The target was subunit F of the archaeal/vacuolar-type H+-ATPase from Acidilobales.

Target sequence: MIKLSSEGKLIVIGDRQSANLFKLAGITIIDANNQKEAEEGLKKAKEKGGTLAIILKHIVDDEASLRNLANSLNITLLILPTKWVKAEPINIDKLLAKALGMG

Starting minibinder sequence: SKLLRIAKVAKKYRKKGESNGIALIAIYAMNIALNGGDDDEDDEDLSDDERTLKRLAKKEMKKHPKAAKDIKKEAKKA

Predicted starting complex, target first:
């Protein structure tokens, strides 16, 4: 039985561009740009005390392998679509410049 | 933007020692904001993982009603 993630640490695994939004919210991020790095990211998430990992779908080639690995690590895995990455990539430096320029 | 405001409200509540449940609420609210602000979407359009996120976030909203109210308010602003 998969434990509820609210008792542990939530970690987002994805590329730097898509992860900036979560970083602004104070959420722990592990940088990963492809399937192999996502697998390594799950292991790092376990080392950081992660019990829930969110992997951004656009970096995933083999969902089953990631789910099997997460299960072996006792991490609840969610693979979420990348709607917000494609629609509104977030860059902290760009947001700051835009805020100053817009008034 | 809506996403920035959601992140700021979530960080405010996390600073007060709130659990990772606040992060779950924030992630769900950001997803709603990108989908036009409607959290009553038909479950047929959601993946299993999206459905799980919705369930977990709503459970955390019951635990953190003030945070949930403020975060959802930012997600639904024009």
């Amino acid at each position: 039985m998969i434990k509820l993630s609210s008792e542990g640490k939530l970690i987002v695994i994805g590329d730097r561009q898509s992860a900036n939004l979560f970083k602004l919210a104070g959420i722990t991020i592990i940088d990963a740009n492809n399937q192999k790095e996502a697998e390594e990211g799950l292991k790092k998430a376990k080392e950081k005390g992660g019990t829930l990992a969110i992997i951004l779908k656009h970096i995933v080639d083999d969902e089953a392998s990631l789910r099997n690995l997460a299960n072996s690590l006792n991490i609840t895995l969610l693979i979420l679509p990348t709607k917000w990455v494609k629609a509104e990539p977030i860059n902290i430096d760009k947001l700051l410049a835009k805020a100053l320029g817009m008034g | 933007s809506k996403l920035l405001r959601i992140a700021k409200v979530a960080k405010k509540y996390r600073k007060k020692g709130e659990s990772n449940g606040i992060a779950l609420i924030a992630i769900y609210a950001m997803n709603i904001a990108l989908n036009g602000g409607d959290d009553d979407e038909d479950d047929e359009d959601l993946s299993d993982d999206e459905r799980t996120l919705k369930r977990l976030a709503k459970k955390e909203m019951k635990k953190h009603p003030k945070a949930a109210k403020d975060i959802k308010k930012e997600a639904k602003k024009a």

Every structure and outcome here was computed, and none has been tested by experiment.

Round 1 tried K11R+D40E on the starting binder, and it scored level with that design. In the binder's first helix, K11 had only grazed the target's L24 and A25. Arginine hydrogen-bonded to the target backbone at K23 and L24 and rested against A25, though these additions brought no evident benefit. Binder position 40, in a loop, made no lasting contact with either side chain. The starting design remained the incumbent.

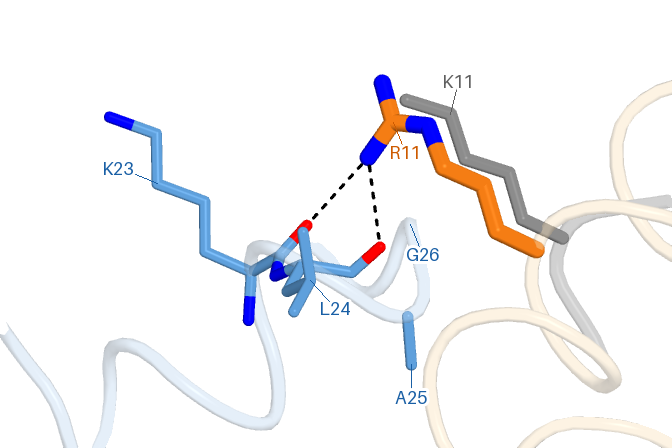
K11R beside target residues K23, L24, A25 and G26, with the old side chain in gray, the new one in orange and the target's residues in blue. These views use one predicted model apiece and draw its polar contacts as dashes; some don't hold up in repeat predictions, and the text doesn't count them.

In round 2, A7I+D49V was predicted to bind more weakly than the incumbent. Isoleucine in the first helix added a contact with the target's L21. In the third helix, D49 had formed a salt bridge with target R67 and a hydrogen bond to the backbone of target I79. Valine could make neither and simply lay against the target's I79 and L80. Binder I27 also lost target L10, and binder E50 lost target P81. The missing polar bonds were a plausible cause, although neither change was tested alone.

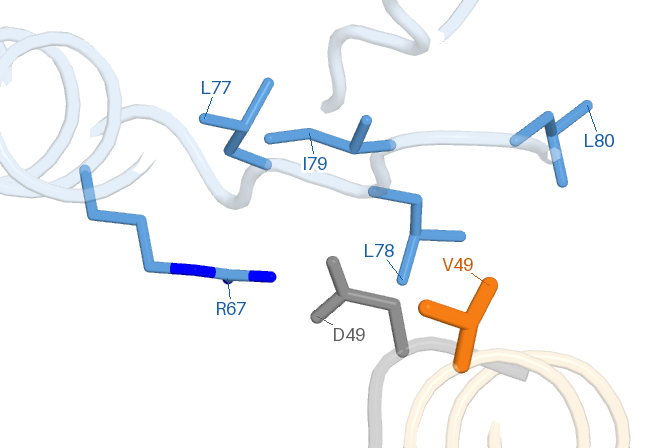
D49V with target residues R67, L78, I79 and L80.

Round 3, R14A+N20Q, was expected to leave affinity about the same. Alanine removed a hydrogen bond from the first helix to the backbone of target G26. In the second helix, glutamine kept asparagine's bond to the target backbone at G8 and added one at K9, but no longer touched L10. Either these bonds mattered little, or the gains and losses cancelled.

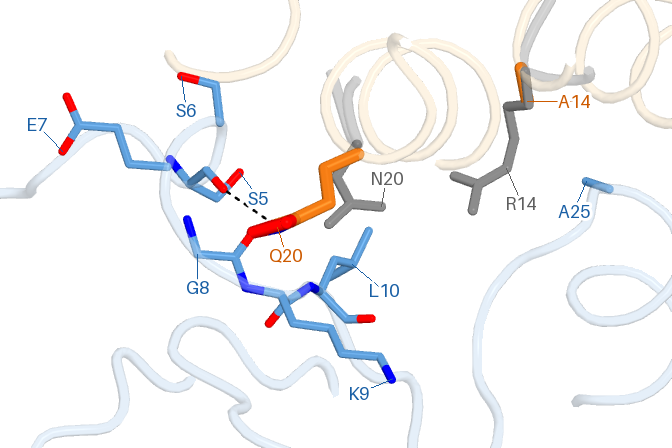
N20Q and R14A with target residues including G8, K9, L10 and A25.

Round 4 brought A23L+D49F, which scored far below the incumbent. The binder could no longer be placed reliably on the target, so there were no new contacts to interpret. Beforehand, the small A23 in its second helix had sat against target I27. Leucine may have crowded that spot, and phenylalanine could not have replaced the salt bridge from binder D49, but the share of each was unknown.

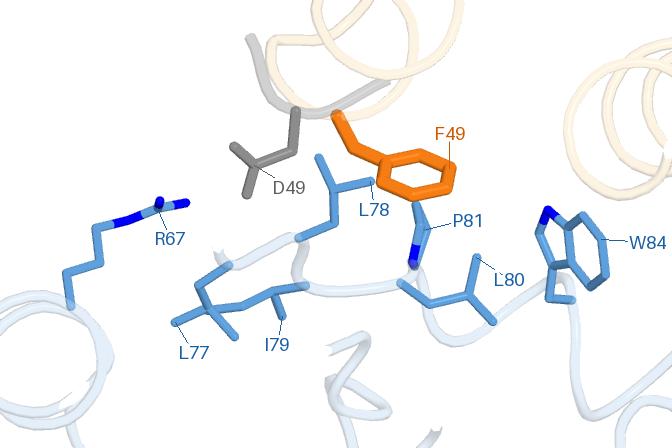
D49F with target residues including R67, I79, P81 and W84.

With L4W+L56N in round 5, predicted binding hardly moved. Tryptophan, early in the first helix, kept the contact with target L95 and also reached target L24. Asparagine in the third helix stayed against the target's L4 and hydrogen-bonded to its backbone. Meanwhile the binder's L24 lost touch with target L52. Neither change was kept.

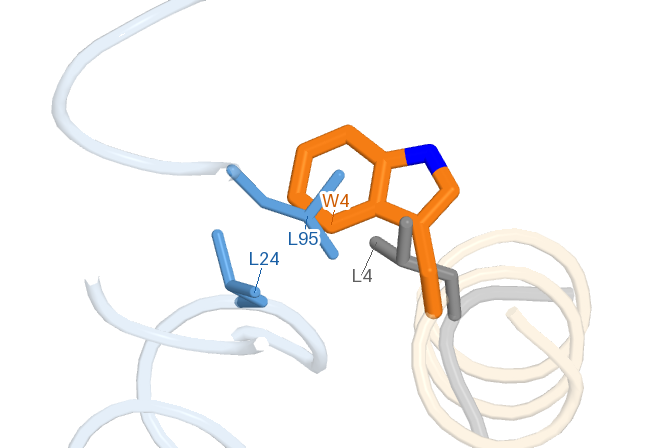
L4W with target residues L24 and L95.

Round 6 tested L4F+E50Q, and it scored about even with the incumbent. Phenylalanine exchanged one target leucine, L95, for another, L24. In the third helix, glutamine leaned on target P81 just as glutamate had, suggesting that this contact did not need a negative charge.

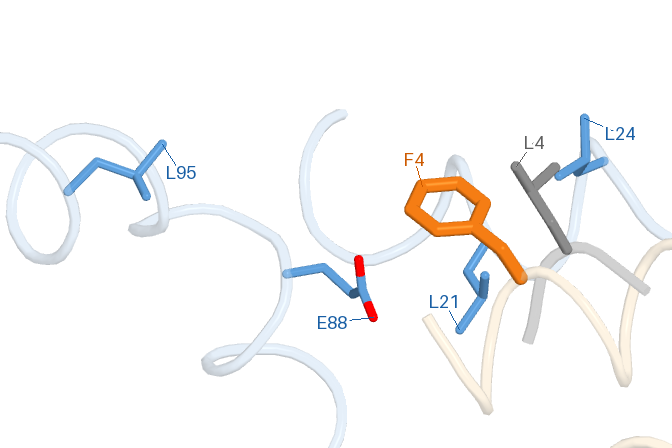
L4F with target residues L21, L24, E88 and L95.

Round 7 combined R14H+L24Y+L34G+D49Y, a set expected to reduce affinity. Histidine gave up the hydrogen bond to the backbone of target G26. In the second helix, tyrosine at position 24 left the target's L10 and L52 for its L4 and S5, bonding to the S5 backbone, while glycine at 34 all but abandoned target W84. Tyrosine at 49 lay against the target's I2, L78 and I79 without either of aspartate's polar bonds. Some contacts appeared elsewhere, but binder N20 and I27 both lost target L10. With so much rearranged, no single change could take the blame.

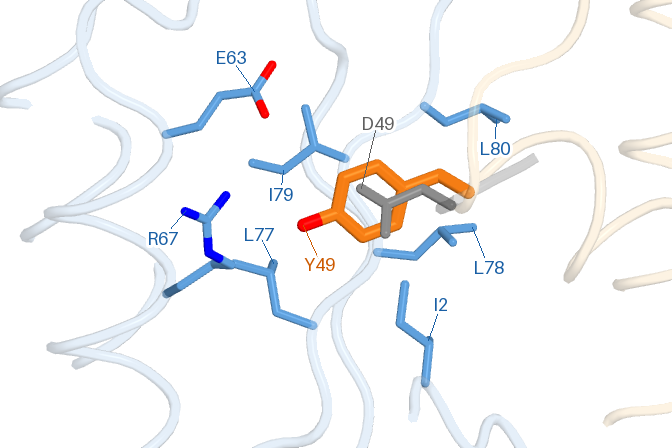
D49Y with target residues including I2, R67, L78 and I79.

In round 8, A7M+L24V was predicted to bind about as tightly as the incumbent. Methionine kept alanine's contacts with the target's L24 and A25 and extended to L21. The shorter valine only brushed the target's L10 and L52, while binder M30 picked up target W84. Hydrophobic packing gained in one place may have offset what was lost in another.

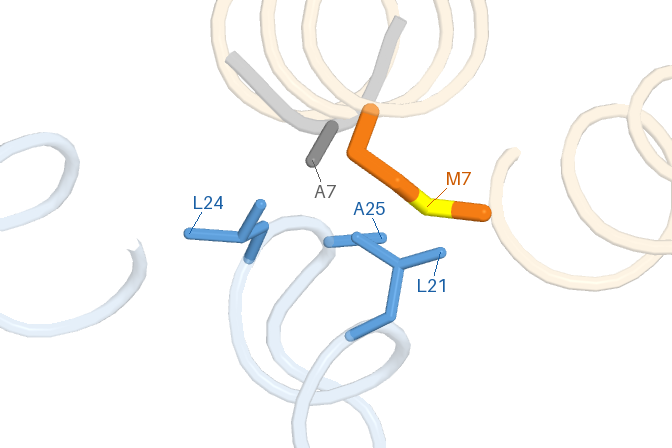
A7M with target residues L21, L24 and A25.

Round 9, L4M+N35D, made no appreciable difference to expected affinity. Methionine lost the contact with target L95 and found no stable replacement. In the second helix, aspartate turned a hydrogen bond with target K83 into a salt bridge. Charged pairs must compete with water, which may be why this one gave no visible advantage.

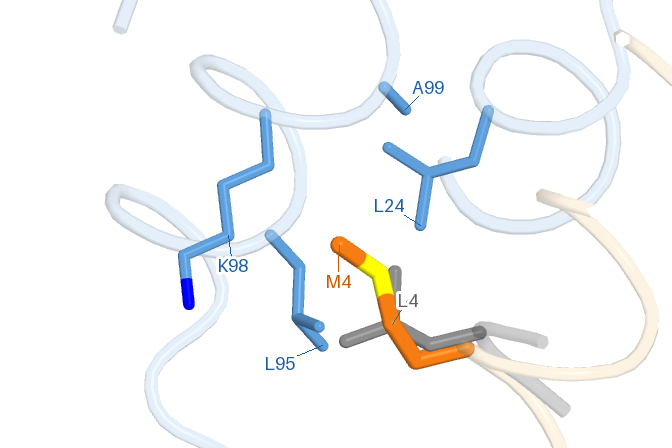
L4M with target residues L24, L95, K98 and A99.

Round 10 paired K11R+N20L and scored alongside the incumbent. Arginine again bonded to the target backbone at K23 and L24. Leucine surrendered the hydrogen bond to target G8 and instead nestled among the target's L4, G8, K9 and L52, while binder A23 gained target L10. Position 20 thus seemed to accept a polar or a hydrophobic side chain.

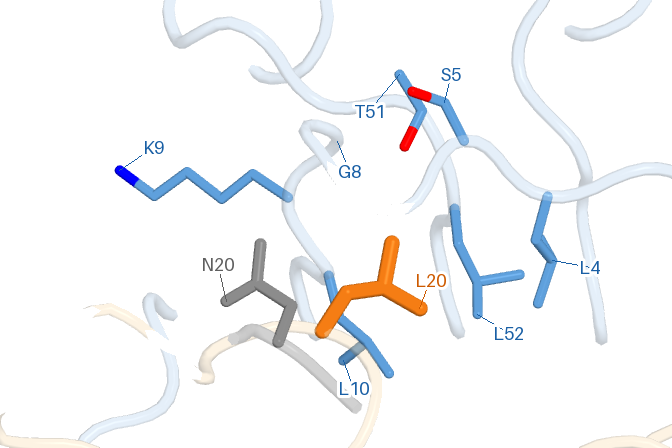
N20L with target residues including L4, G8, K9 and L52.

For L4E+A23G, in round 11, predicted affinity was essentially unchanged. Glutamate only skimmed the target's L21 and L24, glycine scarcely reached target I27, and the binder's own I27 lost target L10. Position 4 had now taken aromatic, flexible and charged replacements without consequence, so its contact with target L95 probably contributed little. The starting design was still the incumbent.

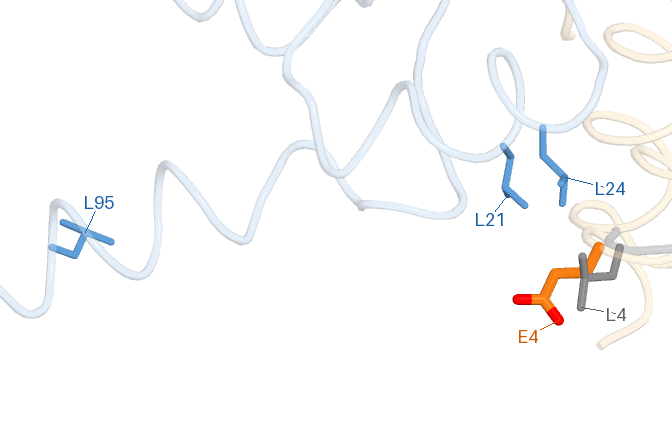
L4E with target residues L21, L24 and L95.

Round 12 introduced K11R+R14M+L34A+K73R, which was predicted to bind more tightly and became the incumbent. Binder R11 made its familiar bonds to the target backbone at K23 and L24 and lay against A25 and G26. Methionine at 14 traded the hydrogen bond to target G26 for hydrophobic contact with target I27. Alanine at 34 still touched target W84, and binder A23 gained target L10. R73, in the binder's fourth helix, had no regular partner on the target. Since K11R had appeared twice without a gain, the packing around target I27 was an attractive explanation, but only the combination was shown to help.

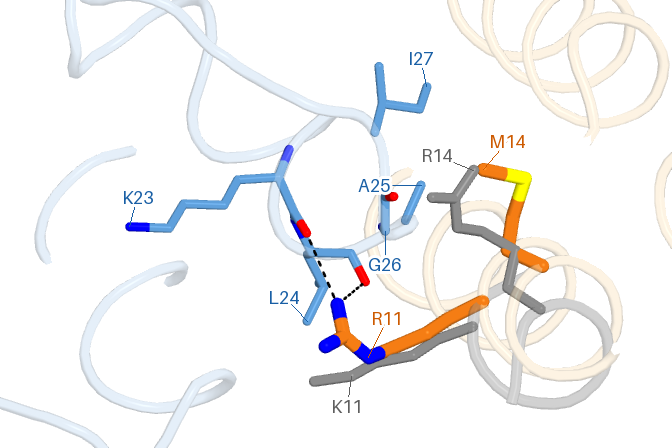
K11R and R14M with target residues K23, L24, A25, G26 and I27.

Round 13 applied L3M+D49I, and the result scored below the new incumbent. Methionine in the first helix touched the same target residues as leucine, L21 and W84. Isoleucine rested on target I79 but lost both the bond to its backbone and the salt bridge to target R67. Binder M30 gained target W84, whereas binder L24 and E50 lost target L52 and P81, respectively. Every design that replaced D49 had now fared worse, each with different accompanying changes, which pointed to the aspartate as an anchor.

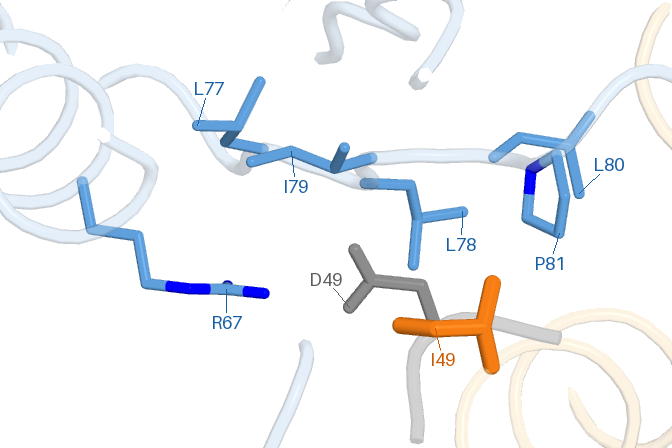
D49I with target residues including R67, L78, I79 and P81.

In round 14, L24V+A34V was expected neither to enhance nor to reduce affinity. Valine at binder position 24 held on to target L4 but let go of target L10 and L52. Valine at 34 touched the target's K83 as well as W84, which binder M30 now also reached. As in round 8, a shorter side chain at 24 was tolerated alongside added packing elsewhere, and the incumbent stayed.

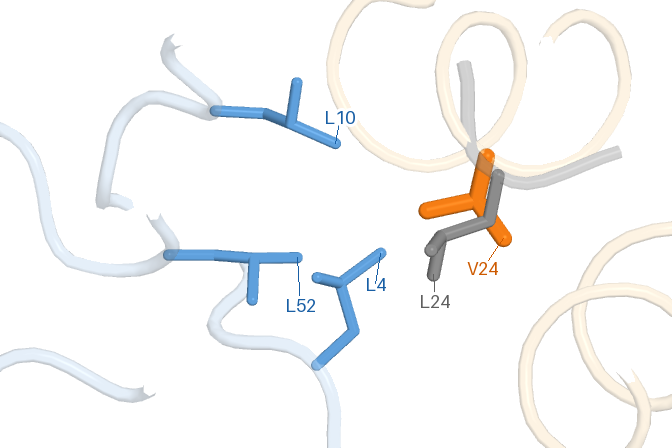
L24V with target residues L4, L10 and L52.

Round 15 tried N20L+S47T, which scored above the incumbent, so both changes were carried forward. Asparagine had been hydrogen-bonding to the target backbone at G8 and L10; leucine instead settled against the target's L4, G8 and K9. Binder L24 lost target L52, and loop position 47 made no persistent contact before or after. Covering target L4 with a hydrophobic side chain may have helped. Yet N20L had brought no gain in round 10, so any benefit seemed to depend on the surrounding sequence or to involve S47T.

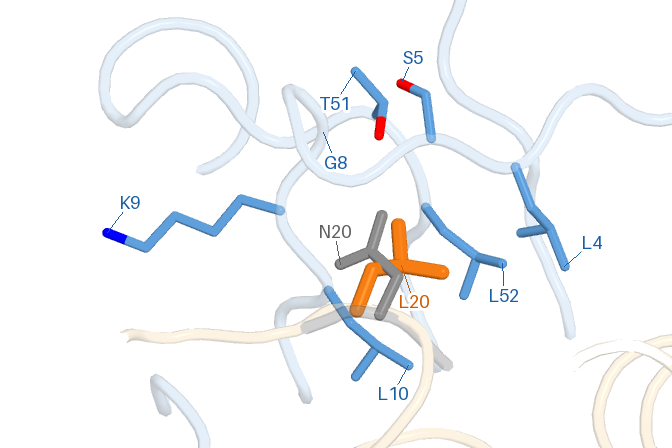
N20L with target residues including L4, G8, K9 and L10.

In round 16, D45Y+K72L was predicted to bind more tightly than the incumbent and replaced it. Neither binder position, 45 in a loop or 72 in the fourth helix, held a steady contact with the target before or after. The only addition was between binder A34 and target K83, so the contacts did not really explain the result.

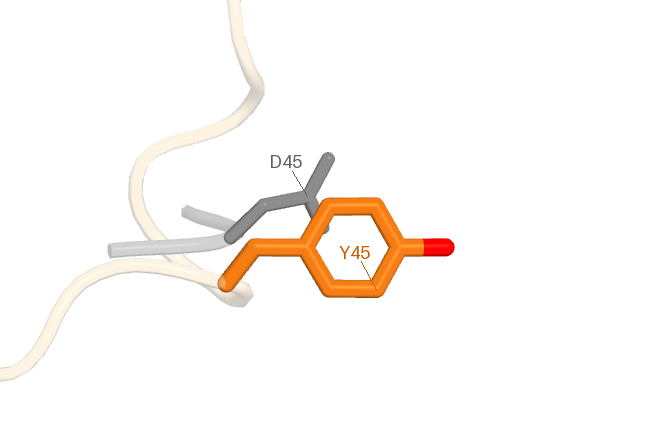
D45Y, with no target residue near enough to be drawn.

That design was the best overall. It carried K11R+R14M+N20L+L34A+D45Y+S47T+K72L+K73R, scored far above the start and had a confidently predicted interface.

Final sequence: SKLLRIAKVARKYMKKGESLGIALIAIYAMNIAANGGDDDEDDEYLTDDERTLKRLAKKEMKKHPKAAKDILREAKKA

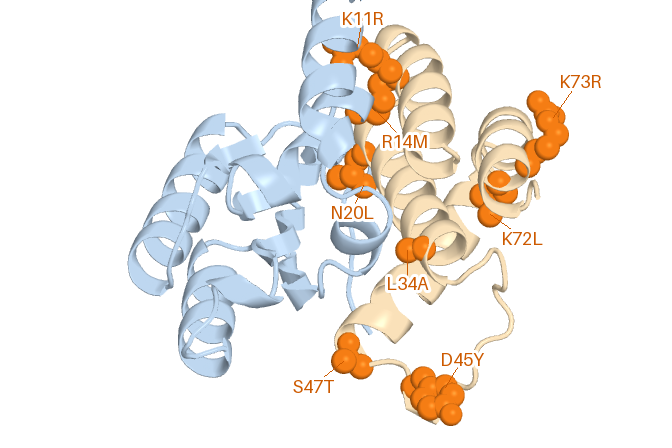
The whole final complex, with the target in pale blue, the binder in pale orange and the side chains that differ from the start as orange spheres.

Taken together, the predictions favored a broad hydrophobic face with a firm polar anchor. At its center, the binder's second helix set A23, L24, I27 and M30 against the target's L10, L21, F22, I27, L52 and I54. From the first helix, L3 and A7 covered the target's L21, L24, A25 and W84, and from the third, T52, L53 and L56 met the target's I2, L4 and L78. The apparent anchor was aspartate at binder position 49, able to pair with target R67 while accepting a hydrogen bond from the backbone of target I79.

Around that core, the favored combinations gave the binder arginine at 11 to reach the target backbone, methionine at 14 against target I27 and leucine at 20 against target L4, with alanine sufficient at 34. None of these was shown to help alone, and changes at 45 and 72 mattered without steady contacts of their own. Binder position 4 accepted varied side chains, and extra hydrogen bonds or salt bridges were no guarantee of a gain. The predictions argued most consistently against a hydrophobic or aromatic replacement for the binder's D49. They argued more tentatively against bulk at 23, tyrosine at 24 or glycine at 34, each of which was tried only with that aspartate removed.